Interviewer: The target is the DUF4174 domain-containing protein from Pelagicoccus enzymogenes: MRTSNNCENLVGRRARSRLMRLGVSLFGLLFYWQSSGGDAPIASLESLQWKNRVVAYVVSSESEAAAMRTAVERWSVELADRDMLLVNLGEVEVLTEFSRSIGREERERWRQIWDLDLSSEQFVLVGKDGGAKAFQRGKLDLPALFDRIDAMPMRAAELRARRREARPE

The starting design is an 80-residue minibinder: QISEEDLADFFATMEELYQEFEDKGLVESIEEAFQLVKERYEAGELDPSLFDDDELDVLDAVGGSPEAFAALMQANSQNF

A model of the two together, with the target as the first chain:
Amino acid sequence: MRTSNNCENLVGRRARSRLMRLGVSLFGLLFYWQSSGGDAPIASLESLQWKNRVVAYVVSSESEAAAMRTAVERWSVELADRDMLLVNLGEVEVLTEFSRSIGREERERWRQIWDLDLSSEQFVLVGKDGGAKAFQRGKLDLPALFDRIDAMPMRAAELRARRREARPE
Amino acid sequence: QISEEDLADFFATMEELYQEFEDKGLVESIEEAFQLVKERYEAGELDPSLFDDDELDVLDAVGGSPEAFAALMQANSQNF
């Protein structure tokens, strides 16, 4: 019980416990995600820090979910190139190859932190450091998020590193 | 003088090292990865090819504590 979780305390310790619990409670859905590679459970958004950028989202209807799915499919190369994943903070799923799932308690926690409601389309760009960098309401505009990422010094540094690895020594 | 570019390059290298160290079970956060790099560097045990000269200047300039690293991230949150 000592692991009451209001502690954003020691990085890494808590994530392992929650991931194992989530795996058990999904009725084997974990075993049937092979076709997309997406929607794998994670303990929290913190577990993605310094690995991925995130679009955390709430969509309010199946028609909005379909619209988002179409946009994600259109921009899949650009999403992959920027290490981006999608994480649902709402109740309507958008299942894509970039989707990762978190438990209900974590969804509620992040909605409270960012003051998001379930009745509207809301999107948060989360940077490599785990901080919110942009908010969009109403419609997901992925090209605008790509422009925001491409203006970050970290993005430029990642591209420089790729060029250095490609050069002959 | 640490430029924004040198700092960003340093963090890109730290991101790669963090993933490697985590895969080997050595660390659970980027702060722990930084601490491990700094300890090896100060002991003369860090592979010098992991960082270029400008990145080594960043490594020299940042204090070895997790708090110093976290403060650096916080102060430069717009970069990430």
């Amino acid at each position: 019980m000592r692991t009451s979780n209001n502690c954003e305390n020691l990085v890494g310790r808590r994530a392992r416990s929650r991931l194992m619990r989530l795996g058990v409670s999904l009725f084997g859905l974990l075993f049937y995600w092979q076709s997309s590679g997406g929607d794998a459970p994670i303990a929290s958004l913190e577990s993605l820090q310094w690995k991925n950028r995130v679009v955390a989202y709430v969509v309010s209807s199946e028609s909005e979910a379909a619209a988002m799915r179409t946009a994600v499919e259109r921009w899949s190369v650009e999403l992959a190139d920027r290490d981006m994943l999608l994480v649902n903070l709402g109740e309507v799923e958008v299942l894509t190859e970039f989707s990762r799932s978190i438990g209900r308690e974590e969804r509620e926690r992040w909605r409270q932190i960012w003051d998001l409601d379930l009745s509207s389309e809301q999107f948060v760009l989360v940077g490599k450091d785990g901080g919110a960098k942009a908010f969009q309401r109403g419609k997901l505009d992925l090209p605008a998020l790509f422009d925001r990422i491409d203006a970050m010094p970290m993005r430029a540094a990642e591209l420089r590193a790729r060029r250095r690895e490609a050069r002959p020594e | 003088q640490i430029s924004e570019e040198d700092l960003a390059d340093f963090f890109a290298t730290m991101e790669e090292l963090y993933q490697e160290f985590e895969d080997k079970g050595l660390v659970e956060s980027i702060e722990e990865a930084f601490q491990l790099v700094k300890e090896r560097y100060e002991a003369g045990e860090l592979d010098p090819s992991l960082f270029d000269d400008d990145e080594l200047d960043v490594l020299d300039a940042v204090g070895g504590s997790p708090e110093a690293f976290a403060a650096l991230m916080q102060a430069n949150s717009q970069n990430f």

Designer: Every structure described here, and every gain, loss or tie, is computed rather than measured.

Interviewer: Suppose the binder carries Glu4Val, Ser29Tyr and Glu55Asp. Is it predicted to become a poorer binder?

Designer: Yes, a far poorer one. Originally, Glu4 in its first helix rests against target Pro153, loop residue Ser29 has no lasting contact, and Glu55 in its third helix grazes target Arg164. The candidate cannot be placed reliably on the target, and no single change can take the blame.

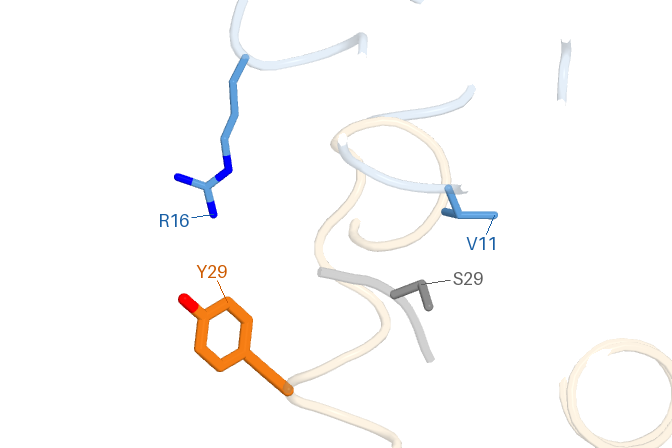
Ser29Tyr overlaid on the earlier pose near target Val11 and Arg16, with the old side chain gray, the new one orange and target residues blue. Dashes in these pictures mark polar contacts in a single prediction; only those that persist from model to model count as bonds in the text.

Interviewer: Does Met73Leu weaken or strengthen the modelled association?

Designer: It strengthens it, so Leu73 is kept. Both side chains reach from the binder's fourth helix to target Trp50, though the pose shifts and binder Ala12 loses touch with target Met154. Leucine is less flexible than methionine and may sit more steadily against the tryptophan ring.

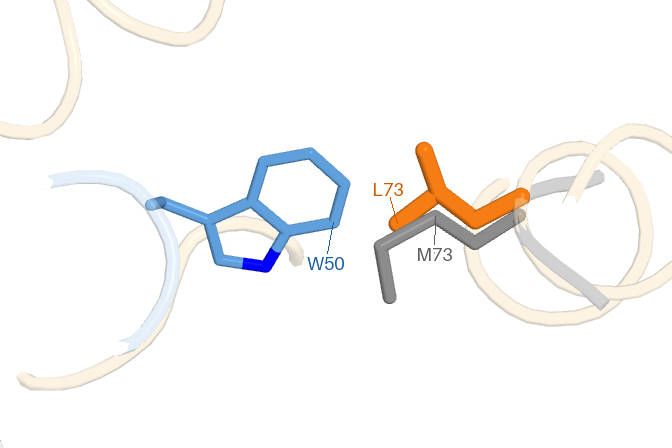
Met73Leu beside target Trp50.

Interviewer: How would you characterise the effect of Ala12Tyr?

Designer: Favourable: predicted binding improves, and Tyr12 is carried forward. In the binder's first helix, alanine touches only target Ala157. With a shift in pose, tyrosine instead reaches target Met154, Glu158 and Ala161. Its broad ring probably covers a stretch of target helix that a methyl group cannot.

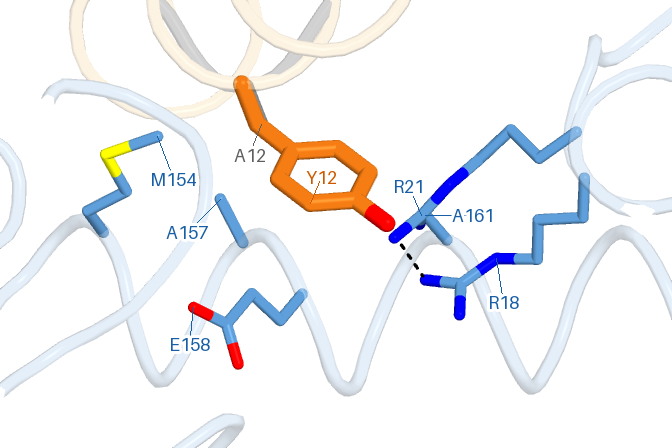
Ala12Tyr with target Met154, Ala157, Glu158 and Ala161, the old binder overlaid on the new pose.

Interviewer: Do Glu20Asp, Asp52Glu and Asp53Val together bring a gain in affinity?

Designer: No, computed affinity is about the same, and they are left out. The longer Glu52, in a binder loop, gains packing and a salt bridge with target Arg164, while binder positions 20 and 53 still make no consistent contact. A new salt bridge need not mean a better design.

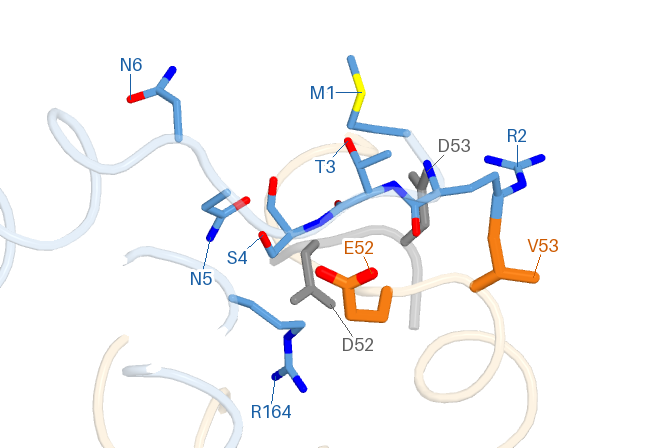
Asp52Glu and Asp53Val with target Arg164 and Met1 through Asn6.

Interviewer: Good or bad for binding: Ala8Tyr?

Designer: Very bad, by the prediction. Ala8, in the binder's first helix, tucks against target Pro153. Tyrosine touches target Trp50 and Met154 as well, but the binder adopts a different pose. The likely reason is that the earlier arrangement has no room for a ring here.

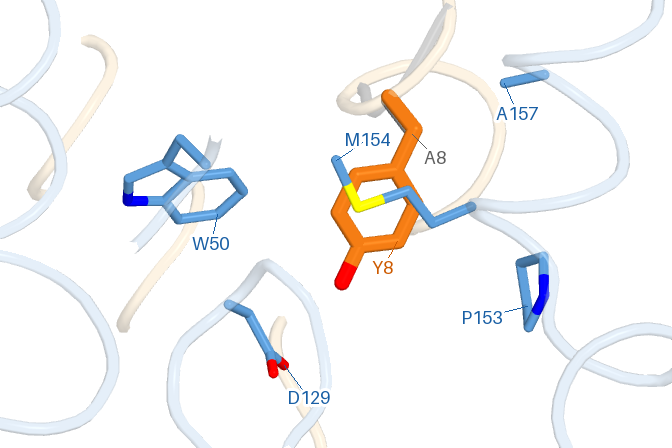
Ala8Tyr with target Trp50, Pro153 and Met154, the old binder overlaid on the new pose.

Interviewer: Is the Glu15Gln candidate a stronger binder than the best design so far?

Designer: No, it is predicted to be equivalent, so Glu15 stays. This first-helix glutamate lies against target Trp50, Lys128 and Met154, forming a salt bridge with the lysine but sitting near the target's negative Glu158. Glutamine still touches Trp50 and Met154 and hydrogen-bonds to Lys128. Losing both an attraction and a repulsion may even out.

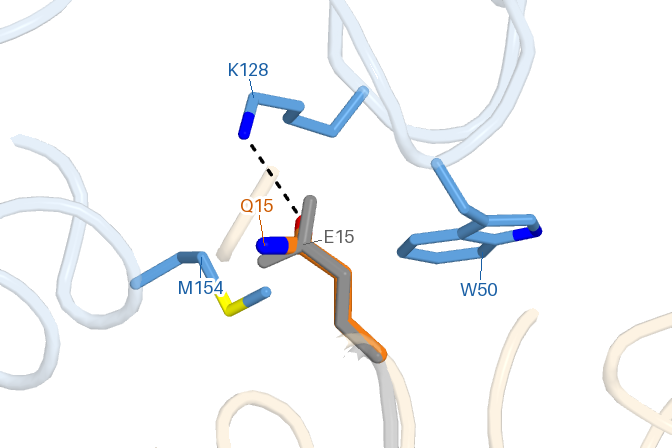
Glu15Gln with target Trp50, Lys128 and Met154, the old binder overlaid on the new pose.

Interviewer: Suppose Gln19Phe is present. Would you expect a poorer binder?

Designer: Yes, a poorer one. Gln19, in the binder's first helix, hydrogen-bonds to the backbone of target Trp50 and leans on target Lys51. Phenylalanine gives up both and meets target Arg21 in a shifted pose. Its rigid ring may fit badly beside Lys51.

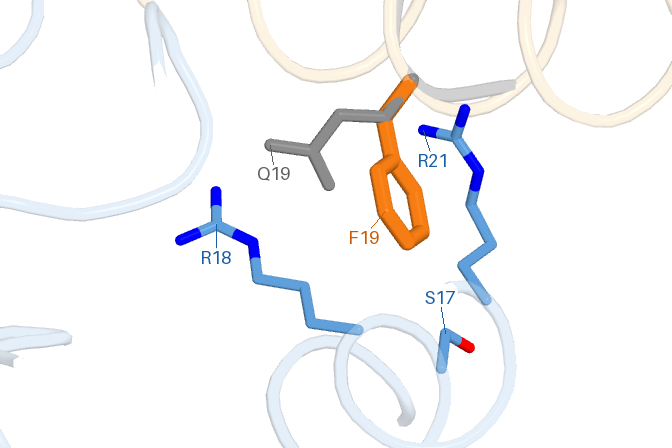
Gln19Phe with target Ser17, Arg18 and Arg21, the old binder overlaid on the new pose.

Interviewer: Does Glu4Leu weaken or strengthen the predicted association?

Designer: It weakens it greatly. Leucine touches target Pro153 as glutamate does, but the binder moves. Its Phe11 gains contact with target Trp50, Lys128 and Asp129, while its Glu15 leaves target Met154. Hydrogen bonds from binder Glu5 to target Arg160 and binder Gln19 to target Trp50 also disappear. Glu4 may help set how the whole helix lies.

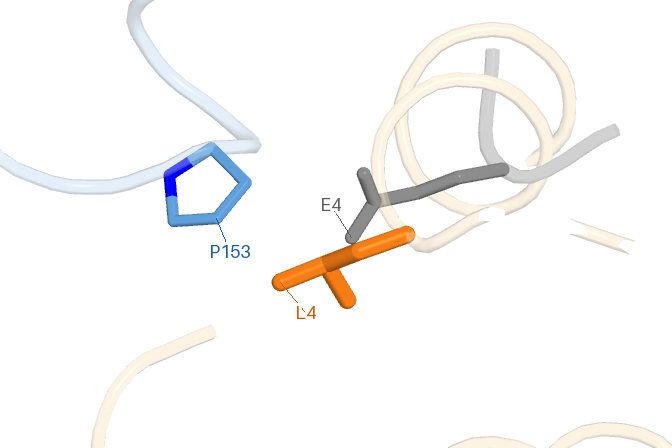
Glu4Leu beside target Pro153.

Interviewer: Characterise the effect of Glu5Pro on binding.

Designer: Neutral: modelled binding is essentially unaltered, and the change is not kept. The binder loses this side chain's packing and salt bridge with target Arg160, but the backbone hydrogen bond survives. Proline is often tolerated at the start of a helix, and binder Asp9 still pairs with that arginine, which may soften the loss.

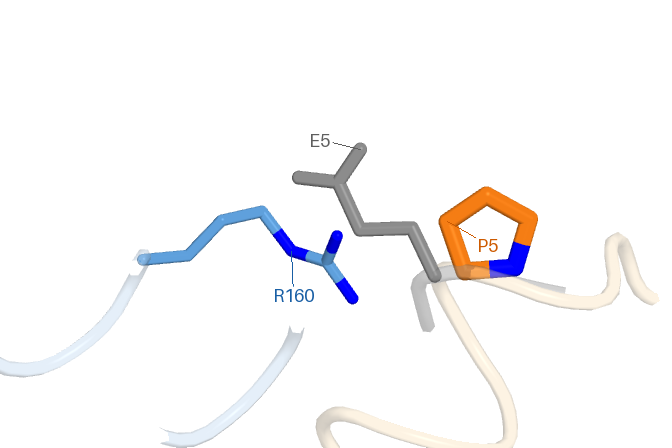
Glu5Pro beside target Arg160.

Interviewer: Is the combination of Glu5Tyr, Asp57Leu and Leu73Phe a gain in affinity?

Designer: No, it sharply reduces predicted affinity. The pose shifts, and binder position 5 trades all its contacts with target Arg160 for one with target Pro153. Binder Phe73 touches target Asp129 as well as Trp50, while binder position 57 stays out of the interface. Leaving Arg160 may matter, but the changes cannot be separated.

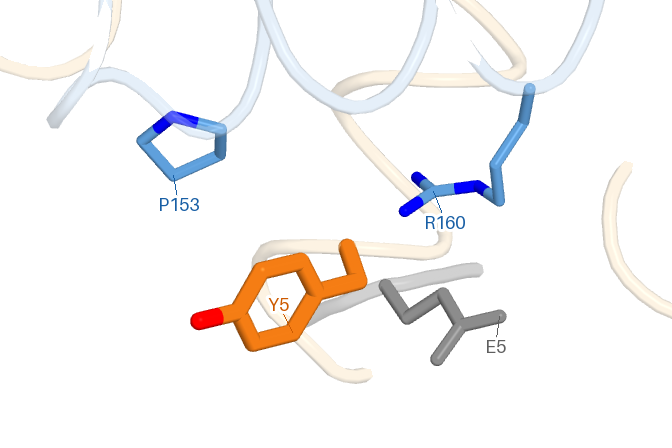
Glu5Tyr with target Pro153 and Arg160.

Interviewer: Is Phe80Lys good or bad for binding?

Designer: It is computed to be very bad. The binder's last residue, Phe80, nestles against target Trp50, Asp129 and Met154 and shares a backbone hydrogen bond with target Lys128. Lysine loses all this and ends up near the target's positive Arg148. As the pose shifts, backbone hydrogen bonds to target Arg160 and Lys133 go too, and binder Asn79 leaves target Pro153. The ring appears to anchor this end of the binder.

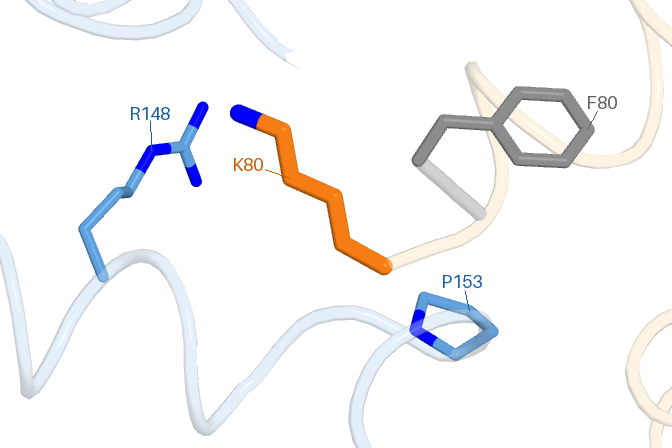
Phe80Lys with target Arg148 and Pro153, the old binder overlaid on the new pose.

Interviewer: Is the Glu4Thr candidate stronger than the best design so far?

Designer: No, it is predicted to be much weaker. Threonine still meets target Pro153, but in a different pose, so that contact does not explain the drop. Like leucine and valine, it removes a negative charge near the helix's start, where such a charge is often stabilising. That is one possible common cause.

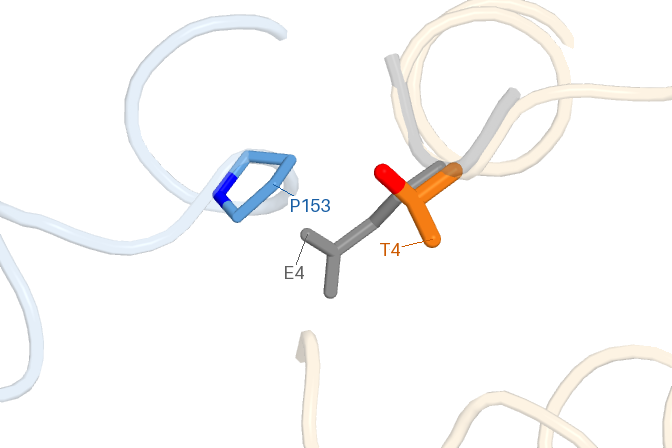
Glu4Thr with target Pro153, the old binder overlaid on the new pose.

Interviewer: Suppose the binder has Asn79Ser. Does it become poorer?

Designer: No, it is modelled as about as good as before, so Asn79 stays. At the end of the binder's fourth helix, either residue touches target Pro153 and bonds backbone to backbone with target Met154. Serine adds another hydrogen bond to the Met154 backbone, without evident benefit.

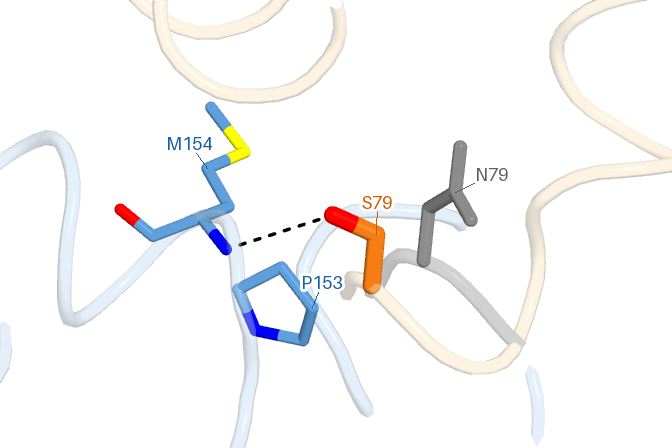
Asn79Ser with target Pro153 and Met154.

Interviewer: Does Tyr18Phe weaken or strengthen the association?

Designer: Neither, in the prediction, and Tyr18 stays. Both rings extend from the binder's first helix to lie against target Trp50 and Lys51, which suggests that the hydroxyl contributes little.

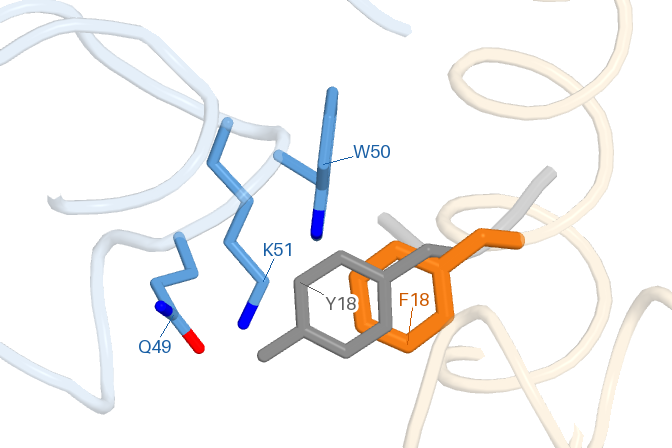
Tyr18Phe with target Gln49, Trp50 and Lys51.

Interviewer: How would you characterise Tyr12Glu?

Designer: Strongly unfavourable: predicted binding suffers. Binder Tyr12 covers target Met154, Glu158 and Ala161, whereas the candidate has no dependable placement. Glutamate removes the ring and would bring a negative charge close to Glu158, and either could hurt.

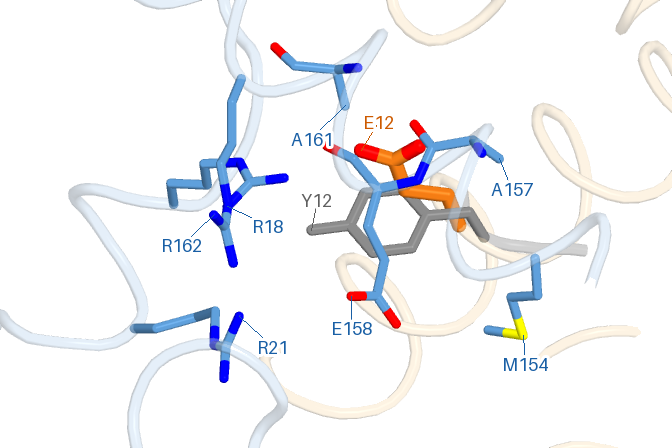
Tyr12Glu overlaid on the earlier pose near target Met154, Glu158 and Ala161.

Interviewer: Is Tyr12Lys a gain-of-affinity change?

Designer: No, computed affinity falls steeply, and again the binder's placement is uncertain. Lysine could in principle pair with target Glu158, yet both charges fare badly where alanine is tolerated and tyrosine does better. This patch seems to prefer uncharged packing.

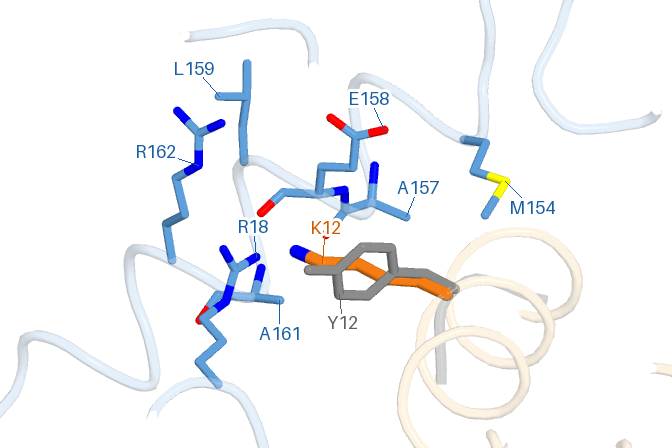
Tyr12Lys overlaid on the earlier pose near target Met154, Glu158 and Ala161.

Interviewer: Good or bad for binding: Glu15Met, Gln19Ile and Asn79Phe together?

Designer: Good, by the prediction, and all three are kept. Binder Met15 retains the packing against target Trp50, Lys128 and Met154, giving up the salt bridge but also the repulsion from target Glu158. Binder Ile19 loses the hydrogen bond to Trp50 but, unlike phenylalanine there, stays against target Lys51. Binder Phe79 preserves the contact with target Pro153 and the backbone bond to Met154. More hydrophobic packing may explain the gain, though no change can be credited alone.

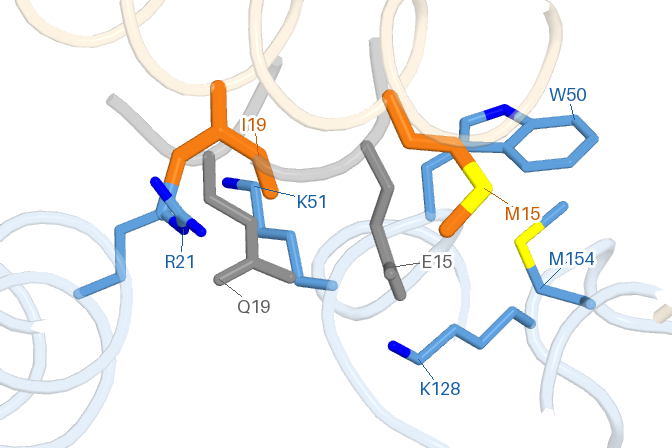
Glu15Met and Gln19Ile with target Trp50, Lys51, Lys128 and Met154.

Interviewer: Is the Leu26Glu candidate a stronger binder than the best design so far?

Designer: No, it is predicted to be equivalent, and Leu26 stays. Neither side chain in this binder loop makes a lasting contact with the target, which probably explains why the added charge matters so little.

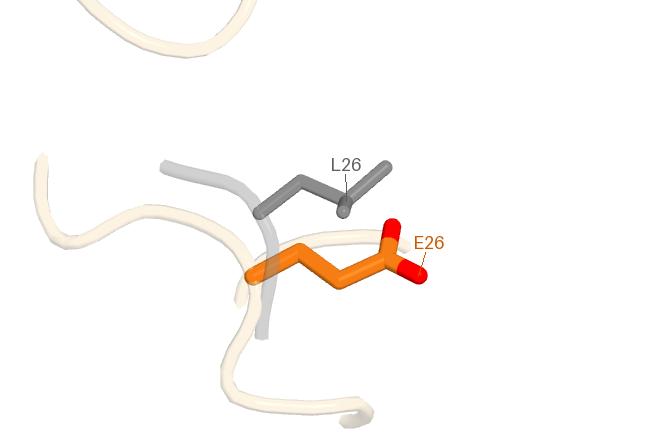
Leu26Glu, with no target residue near enough to be drawn.

Interviewer: Which design is best overall?

Designer: The one with Ala12Tyr, Glu15Met, Gln19Ile, Met73Leu and Asn79Phe. It is predicted to be far better than the start, and its interface is modelled with confidence. Its sequence is: QISEEDLADFFYTMMELYIEFEDKGLVESIEEAFQLVKERYEAGELDPSLFDDDELDVLDAVGGSPEAFAALLQANSQFF

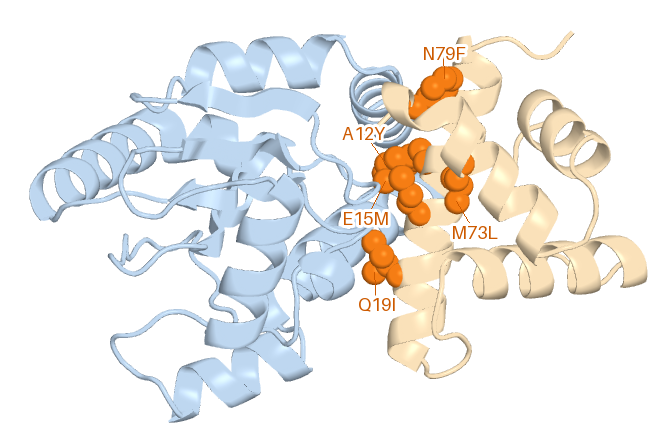
The final complex, with the target pale blue, the binder pale orange and side chains that differ from the start as orange spheres.

Interviewer: What does this target want from a binder?

Designer: The predictions favour hydrophobic and aromatic packing around target Trp50, Pro153 and Met154. On the binder, that means Phe80 against Trp50 and Met154, Leu73 on Trp50, Tyr12 along the target helix, and either tyrosine or phenylalanine at 18. Binder Met15, Ile19 and Phe79 are favoured as a group. Beside target Pro153, the binder does best with a small alanine at 8 and glutamate at 4.

Around this core, the best design keeps backbone hydrogen bonds from binder positions 77, 79 and 80, and acidic side chains facing target Arg160 and Lys51, although the Glu5 salt bridge appears dispensable. Extra polar contacts from binder positions 52 and 79 show no clear benefit. The predictions argue against a charge at binder position 12, lysine at 80, a bulky ring at 8 or 19, and replacing Glu4 with leucine or threonine.